# Changes to an antibody Fv directed at the phosphocarrier protein HPr

The starting design is an antibody Fv whose loops sit on a largely helical face of HPr from Bacillota.

Target sequence: MIQFQVTVMVEGGLHARPAALLVNRAAQSQSKITLNKGDKQADGRSILGIMTLGVSQGDSLTVRVEGSDEEHVAEVIQQMFSHSL

Starting design: VH: DVQLQESGPSLVKPSQTLSLTCSVTGDSITSGLLSWIRKFPGNRLEYMGYVLSSGDKGYNPSLKSRISITRDTSKNQYYLDLNSVTTEDTATYYCANLLDGYWGQGTLVTVSA VL: DIVLTQSPATLSVTPGNSVSLSCRASQSVFDVLHWYQQKSHESPRLLIKYASFRESGIPSRFRGRGRGTRFRLSINSVETEDFGMYFCQQEGVIPLTFGGGTKLEIK

Predicted starting complex, target first:
Amino acid sequence: MIQFQVTVMVEGGLHARPAALLVNRAAQSQSKITLNKGDKQADGRSILGIMTLGVSQGDSLTVRVEGSDEEHVAEVIQQMFSHSL
Amino acid sequence: DVQLQESGPSLVKPSQTLSLTCSVTGDSITSGLLSWIRKFPGNRLEYMGYVLSSGDKGYNPSLKSRISITRDTSKNQYYLDLNSVTTEDTATYYCANLLDGYWGQGTLVTVSA
Amino acid sequence: DIVLTQSPATLSVTPGNSVSLSCRASQSVFDVLHWYQQKSHESPRLLIKYASFRESGIPSRFRGRGRGTRFRLSINSVETEDFGMYFCQQEGVIPLTFGGGTKLEIK
Repeated sequence: MIQFQVTVMVEGGLHARPAALLVNRAAQSQSKITLNKGDKQADGRSILGIMTLGVSQGDSLTVRVEGSDEEHVAEVIQQMFSHSL
Repeated sequence: DVQLQESGPSLVKPSQTLSLTCSVTGDSITSGLLSWIRKFPGNRLEYMGYVLSSGDKGYNPSLKSRISITRDTSKNQYYLDLNSVTTEDTATYYCANLLDGYWGQGTLVTVSA
Repeated sequence: DIVLTQSPATLSVTPGNSVSLSCRASQSVFDVLHWYQQKSHESPRLLIKYASFRESGIPSRFRGRGRGTRFRLSINSVETEDFGMYFCQQEGVIPLTFGGGTKLEIK
């Protein structure tokens, strides 16, 4: 299991379009991806769950990745938050 | 325990606005997302849209020009307005919290002259 | 929009026999496909999330499988309480979409 923090940089936070990008990547992986904002948690495959986290620009999220491709997936997710999210 | 209940008129005339209320009891809307879904005669389900506790909302593009979903956190209520209805809008309307698996009982709305 | 096509439209079965319901997506939804049951005059009940994970309280005779564009719901040894409508639903892309349903009825 790999756990790391990311900062949301996209204006407007993880609303429908940036949430859909993250969901698409998470659904392709063989790892379970979990996102936390404080006490709120979402499955990375759930676009509804991600949107309900209530994430704004500048917020920090904890990401957990657990599975057979976890090292690759963790790297991709970090890159997404660095460049697109 | 959370309970959802739809309320509103059962009969609406064509060209009018269909207005429904979803009342949530047992918890606040802080679980964060409320959706509206409708089931047509013949059992086809359509996702209509959502509203978040933040006030953010999204609509099915097929309905975007006619639909409004709003909320009143002080009353723990959510609202659906569907403008310019036709007989094709006859359906059973549900409010639901799809993340936690709570659905209202549904309310049949018939659009007829 | 992602179109979910369910087959058969109606499935008649004698209690005790097993059945399999099909859901096909017009494009890959990976495993983000959920199954609902709706009995007459009731609200939809979530059975299975993410293609294969039964919700709490769902009997083990319900089993889901699939990934990509092809999904199945199996009901082993159908009981009289299982008759009703079954819908698949995808959560990968907004708008969320539902299949047309399979009616499971007594033979």

Numbering is sequential along each chain. Heavy-chain loops cover target Leu48, Met51 and Thr52, while the light chain reaches target Ala27, Gln28, Asp43 and Arg45 through Leu48. All structures and outcomes here are computed, not measured. Each trial is compared with the working design, the best so far.

## Heavy-chain Leu99Phe and light-chain Ile94Val

Leu99 lies against target Leu48, Gly49 and Thr52, and Ile94 against target Ile47. Predicted binding is greatly reduced. No reliable pose emerges; the phenylalanine may crowd the helix, or the valine may fall short.

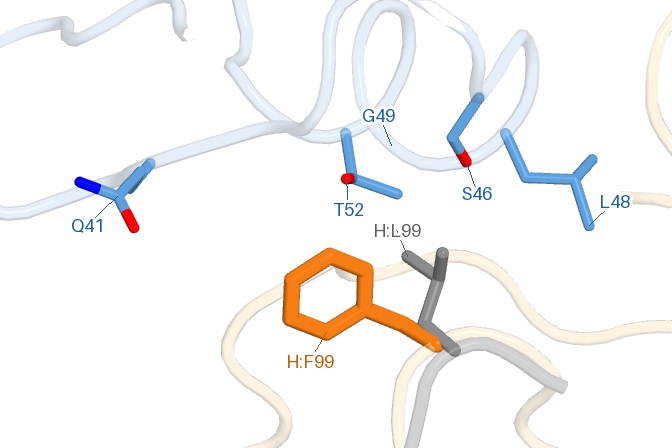
Heavy-chain Leu99Phe is overlaid on the earlier pose near target Leu48, Gly49 and Thr52 (old side chain gray, new orange, target blue). Here and below, any dashes link polar atoms that lie close in one sampled model; the text goes by what most predictions agree on, which may be fewer bonds.

## Heavy-chain Leu52Tyr and light-chain Tyr50Ser

Leu52 touches target Met51, and Tyr50 rests on target Asp43 and Arg45. The pair is computed to be highly unfavorable. The complex is uncertain, perhaps because serine cannot replace the ring's broad surface or tyrosine is too bulky.

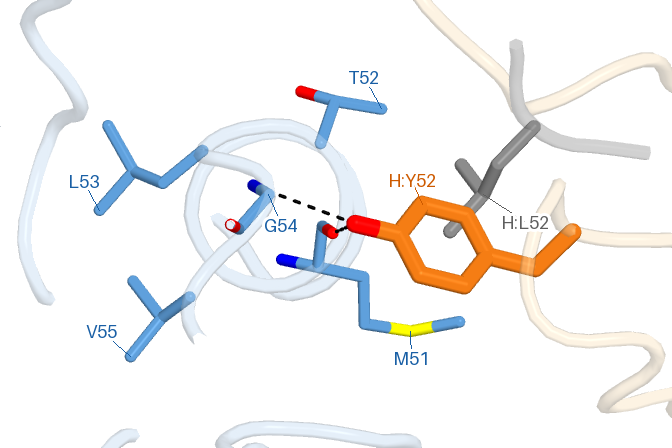
Heavy-chain Leu52Tyr is shown near target Met51 and Thr52.

## Light-chain Phe53Glu

Phe53, in CDR-L2, has no consistent target contact. This change is predicted to be beneficial and enters the working design. Glu53 forms a salt bridge with target Arg45, so the gain probably comes from pairing opposite charges at a previously unused position.

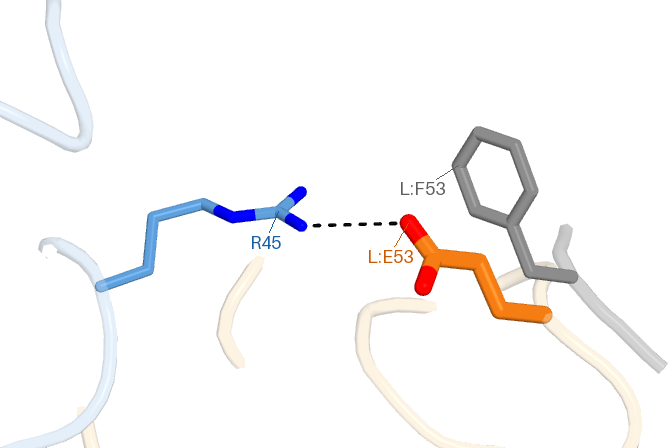
Light-chain Phe53Glu is shown with target Arg45.

## Heavy-chain Ser31Asn and light-chain Leu96Lys

Ser31 makes no lasting contact, whereas Leu96 meets target Leu48. The variant is predicted to bind far worse. Its placement is unresolved, but burying a charge against leucine is a plausible cause.

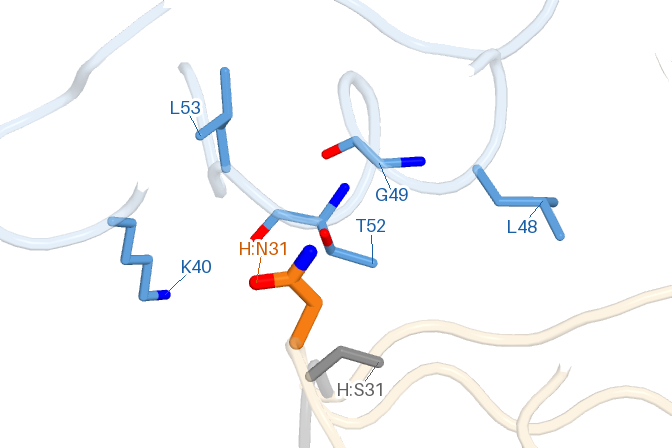
Heavy-chain Ser31Asn is overlaid on the earlier pose near target Thr52 and Leu53.

## Heavy-chain Leu98Val with light-chain Tyr50Asn and Glu91Lys

Leu98 contacts target Leu48, and Tyr50 covers target Asp43 and Arg45. Glu91 hydrogen-bonds to target Ser46 and the backbone of Ile47 and Leu48. Together the changes are predicted to be strongly deleterious, leaving no dependable pose. Lysine cannot accept hydrogen bonds as glutamate does, and the other replacements likely sacrifice packing.

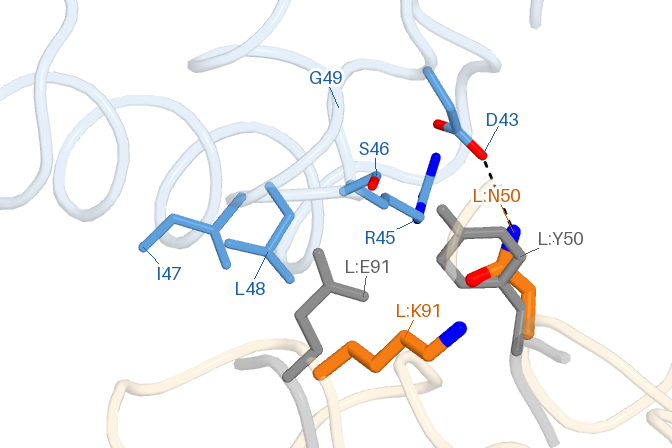
Light-chain Glu91Lys and Tyr50Asn are shown near target Asp43, Arg45 and Ser46.

## Light-chain Phe30Tyr, Val32Asp and Tyr50Ser

Phe30 lies on target Ala27 and Gln28, while Val32 and Tyr50 both touch target Arg45. Predicted binding is reduced. The Fv adopts another pose: Tyr30 meets target Glu11, Gly12 and His15, Asp32 hydrogen-bonds to target His15, and Ser50 grazes target Arg17. Weaker packing around Arg45 may permit the shift.

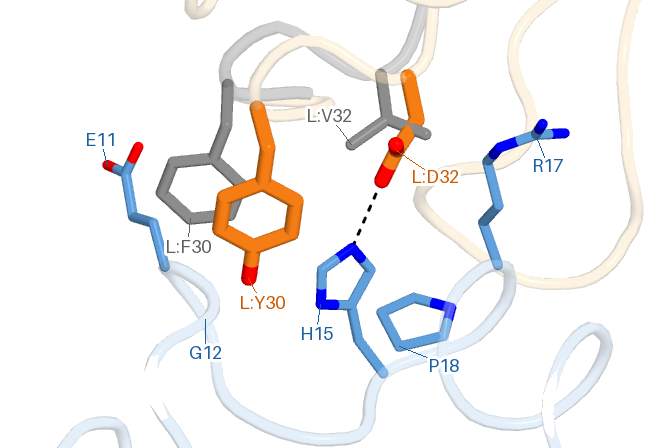
Light-chain Phe30Tyr and Val32Asp appear near target Glu11, His15 and Arg17, with the old binder overlaid on the new pose.

## Heavy-chain Leu33Val and Tyr50Phe with light-chain Glu53Asp

Leu33 touches target Leu48 and Thr52, heavy-chain Tyr50 touches target Met51, and Glu53 pairs with target Arg45. The combination is computed to be unfavorable. Phe50 adds contact with Leu48, but Val33 loses it and Asp53 scarcely reaches Arg45. Both shortened side chains may lack the necessary reach.

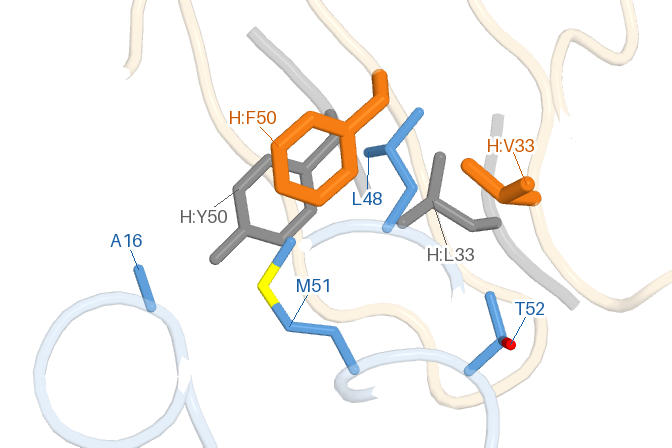
Heavy-chain Leu33Val and Tyr50Phe are shown with target Leu48, Met51 and Thr52.

## Light-chain Glu53Val, Ile94Leu and Leu96Asp

The original residues contact target Arg45, Ile47 and Leu48, respectively. Predicted binding is sharply reduced, and no trustworthy pose results. Removing the salt bridge and placing a charge beside Leu48 are the likeliest liabilities.

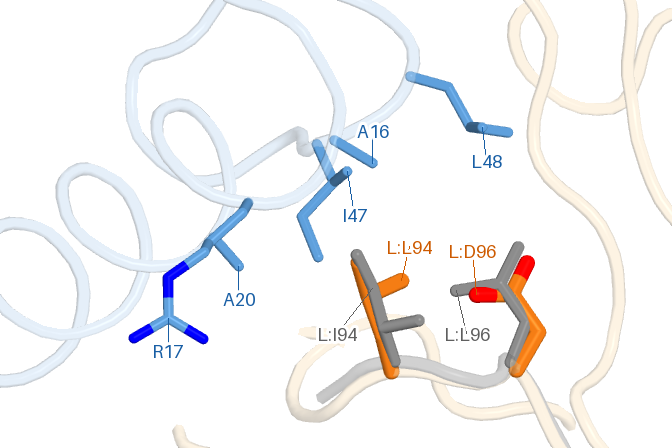
Light-chain Ile94Leu and Leu96Asp are overlaid on the earlier pose near target Ile47 and Leu48.

## Heavy-chain Asp56Asn with light-chain Val32Asn and Gly92Leu

Asp56 has no regular contact, Val32 rests on target Arg45, and Gly92 brushes target Val23 and Ile47. This variant is predicted to bind better, and all three changes are kept. Asn32 hydrogen-bonds to the backbone of Arg45, while Leu92 lightly touches target Ala20, Val23, Asn24 and Ile47, and Asn56 grazes target His15. The hydrogen bond may outweigh contacts lost elsewhere, including the light-chain Asp31 salt bridge to Arg45, although no change is tested alone.

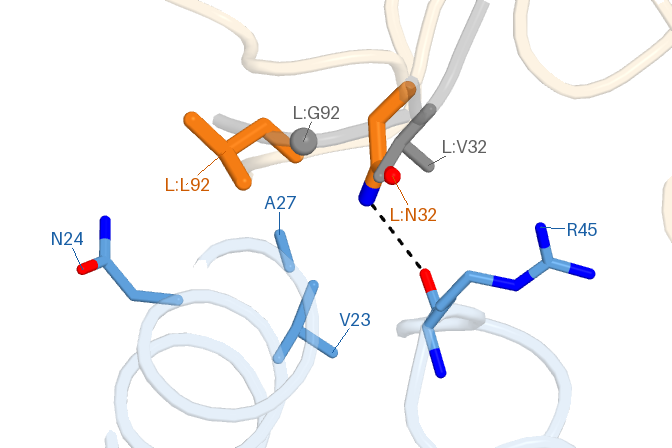
Light-chain Val32Asn and Gly92Leu are shown with target Val23, Asn24 and Arg45.

## Heavy-chain Leu99Ile and light-chain Ile94Phe

Leu99 now contacts target Gly49 and Thr52, and Ile94 contacts target Ala16, Ile47 and Met51. The changes are predicted to be deleterious. Ile99 adds target Leu48, but Phe94 retains only a glancing contact with Ile47, suggesting that the ring fits poorly.

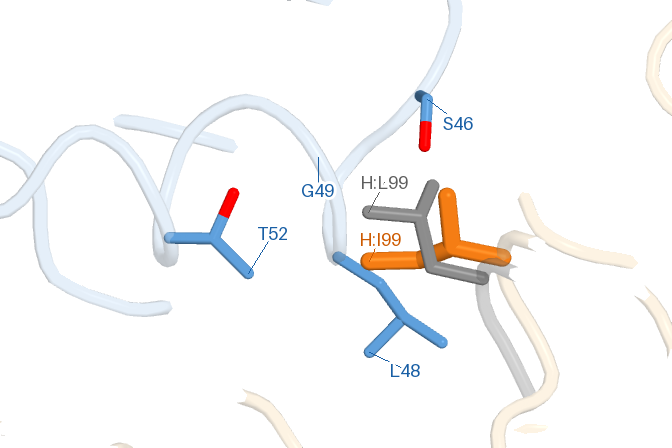
Heavy-chain Leu99Ile is shown with target Leu48, Gly49 and Thr52.

## Light-chain Phe30Ile

Phe30 spans target Asn24, Ala27 and Gln28. Predicted binding is essentially unchanged, and the working design stays. Ile30 touches only Ala27, and light-chain Arg67 loses its hydrogen bond to that residue's backbone, so these peripheral contacts seem to contribute little.

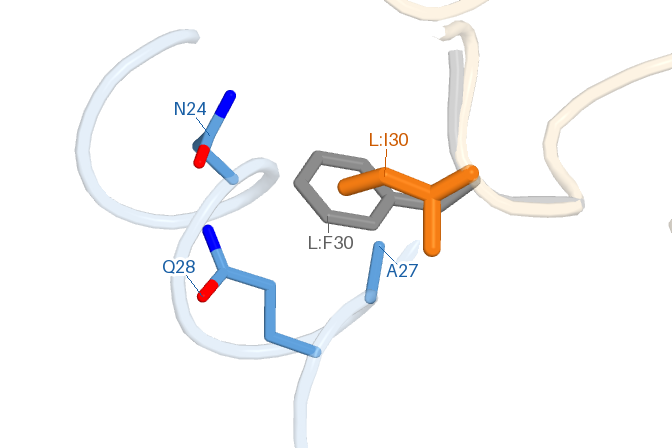
Light-chain Phe30Ile is shown with target Asn24, Ala27 and Gln28.

## Heavy-chain Gly32Ser and light-chain Phe30Ile

Gly32 skims target Thr52, and Phe30 covers the same three target residues. The pair is predicted to be neutral and is not kept. Ser32 remains marginal and Ile30 meets target Ala27 and Gln28, again suggesting that the aromatic ring is dispensable.

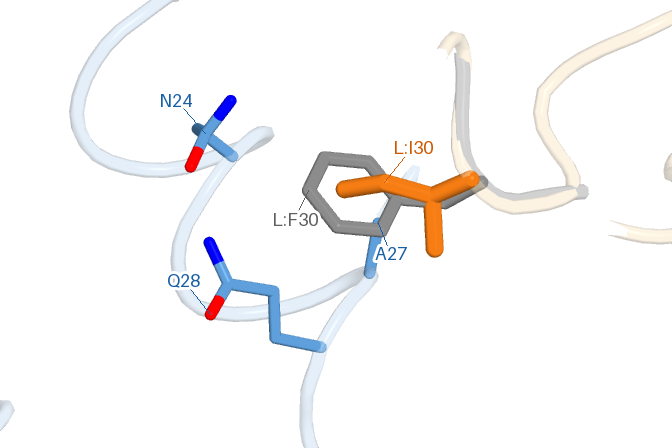
Light-chain Phe30Ile in this variant appears beside target Asn24, Ala27 and Gln28.

## Heavy-chain Leu99Val and light-chain Ile94Leu

Leu99 sits against target Gly49 and Thr52, and Ile94 against target Ala16, Ile47 and Met51. Predicted binding is improved, and both changes are carried forward. Val99 contacts target Leu48 and Gly49, and Leu94 only Ile47. Light-chain Asp31 regains its salt bridge to target Arg45, and light-chain Tyr50 again meets target Asp43. The pair may therefore help by letting the Fv settle differently.

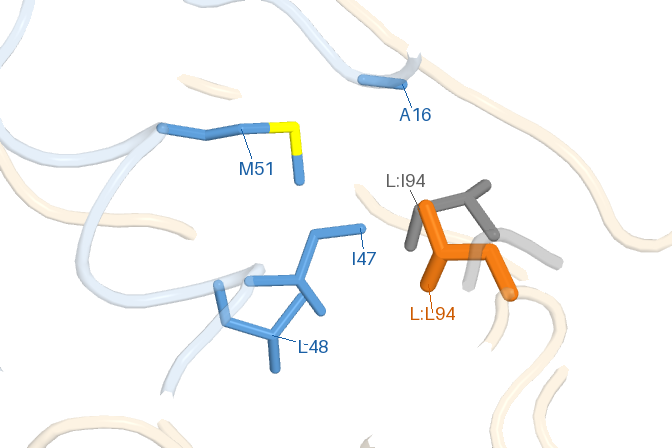
Light-chain Ile94Leu is shown with target Ala16, Ile47 and Met51.

## Heavy-chain Lys57Ile with light-chain Phe30Ile and Glu91Asp

Lys57 has no stable contact, Phe30 touches target Ala27 and Gln28, and Glu91 hydrogen-bonds to target Ser46. The variant is predicted to bind worse. Ile57 stays clear, Ile30 keeps only Ala27, Asp91 loses the hydrogen bond, and the light-chain Asp31 salt bridge disappears. Since Phe30Ile was neutral earlier, the shorter acid is the probable cause.

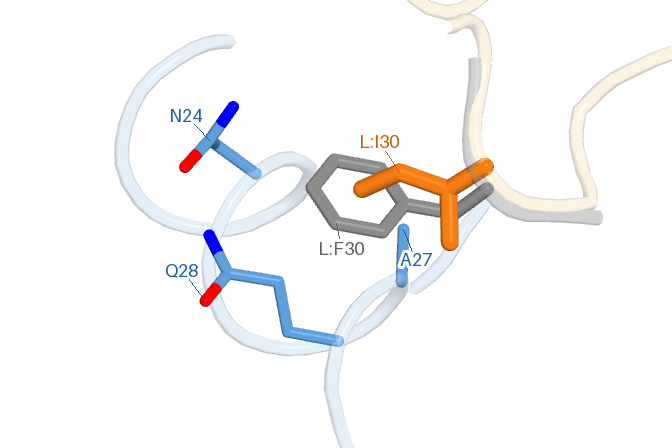
Light-chain Phe30Ile is drawn near target Asn24, Ala27 and Gln28.

## Heavy-chain Leu52Ile

Leu52 lies on target Met51 and Thr52. Predicted binding is about the same, so leucine remains. Ile52 keeps the Met51 contact, which apparently suffices.

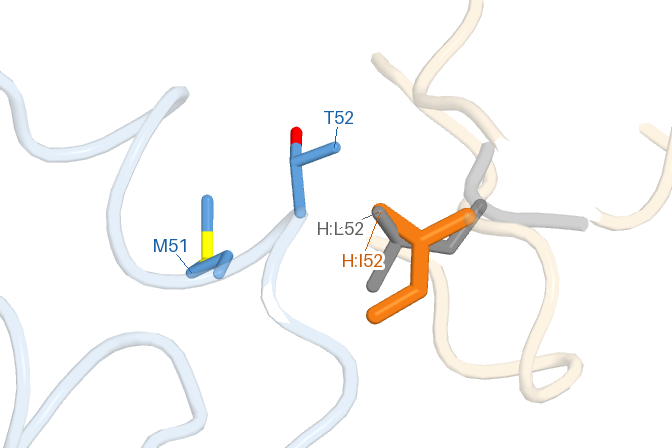
Heavy-chain Leu52Ile is shown with target Met51 and Thr52.

## The final design and what the target favors

The best design carries heavy-chain Asp56Asn and Leu99Val with light-chain Val32Asn, Phe53Glu, Gly92Leu and Ile94Leu. It is predicted to bind far better than the start, with a confidently modelled interface.

Final design: VH: DVQLQESGPSLVKPSQTLSLTCSVTGDSITSGLLSWIRKFPGNRLEYMGYVLSSGNKGYNPSLKSRISITRDTSKNQYYLDLNSVTTEDTATYYCANLVDGYWGQGTLVTVSA VL: DIVLTQSPATLSVTPGNSVSLSCRASQSVFDNLHWYQQKSHESPRLLIKYASERESGIPSRFRGRGRGTRFRLSINSVETEDFGMYFCQQELVLPLTFGGGTKLEIK

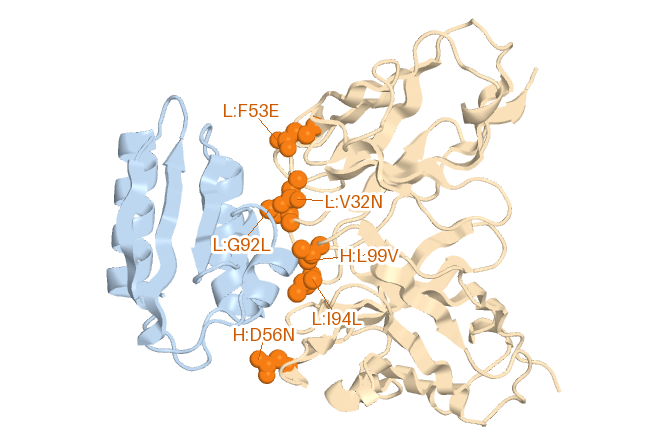
The final complex shows the target in pale blue, the binder in pale orange and changed side chains as orange spheres.

The predictions favor aliphatic side chains around target Ile47, Leu48 and Met51: heavy-chain Leu33, Leu98, Val99 and leucine or isoleucine at 52, plus light-chain Leu94 and Leu96. Around target Arg45, they favor light-chain Asp31 and Glu53 for salt bridges, Asn32 for a backbone hydrogen bond and Tyr50 for packing. Light-chain Glu91 supplies the hydrogen bond to target Ser46, while light-chain position 30 tolerates phenylalanine or isoleucine.

The predictions disfavor charges at light-chain 96, shortened acids at light-chain 53 and 91, small replacements for light-chain Tyr50, and aromatic rings at heavy-chain 52 and 99 or light-chain 94. These cautions are inferences, since each comes from changes made in combination.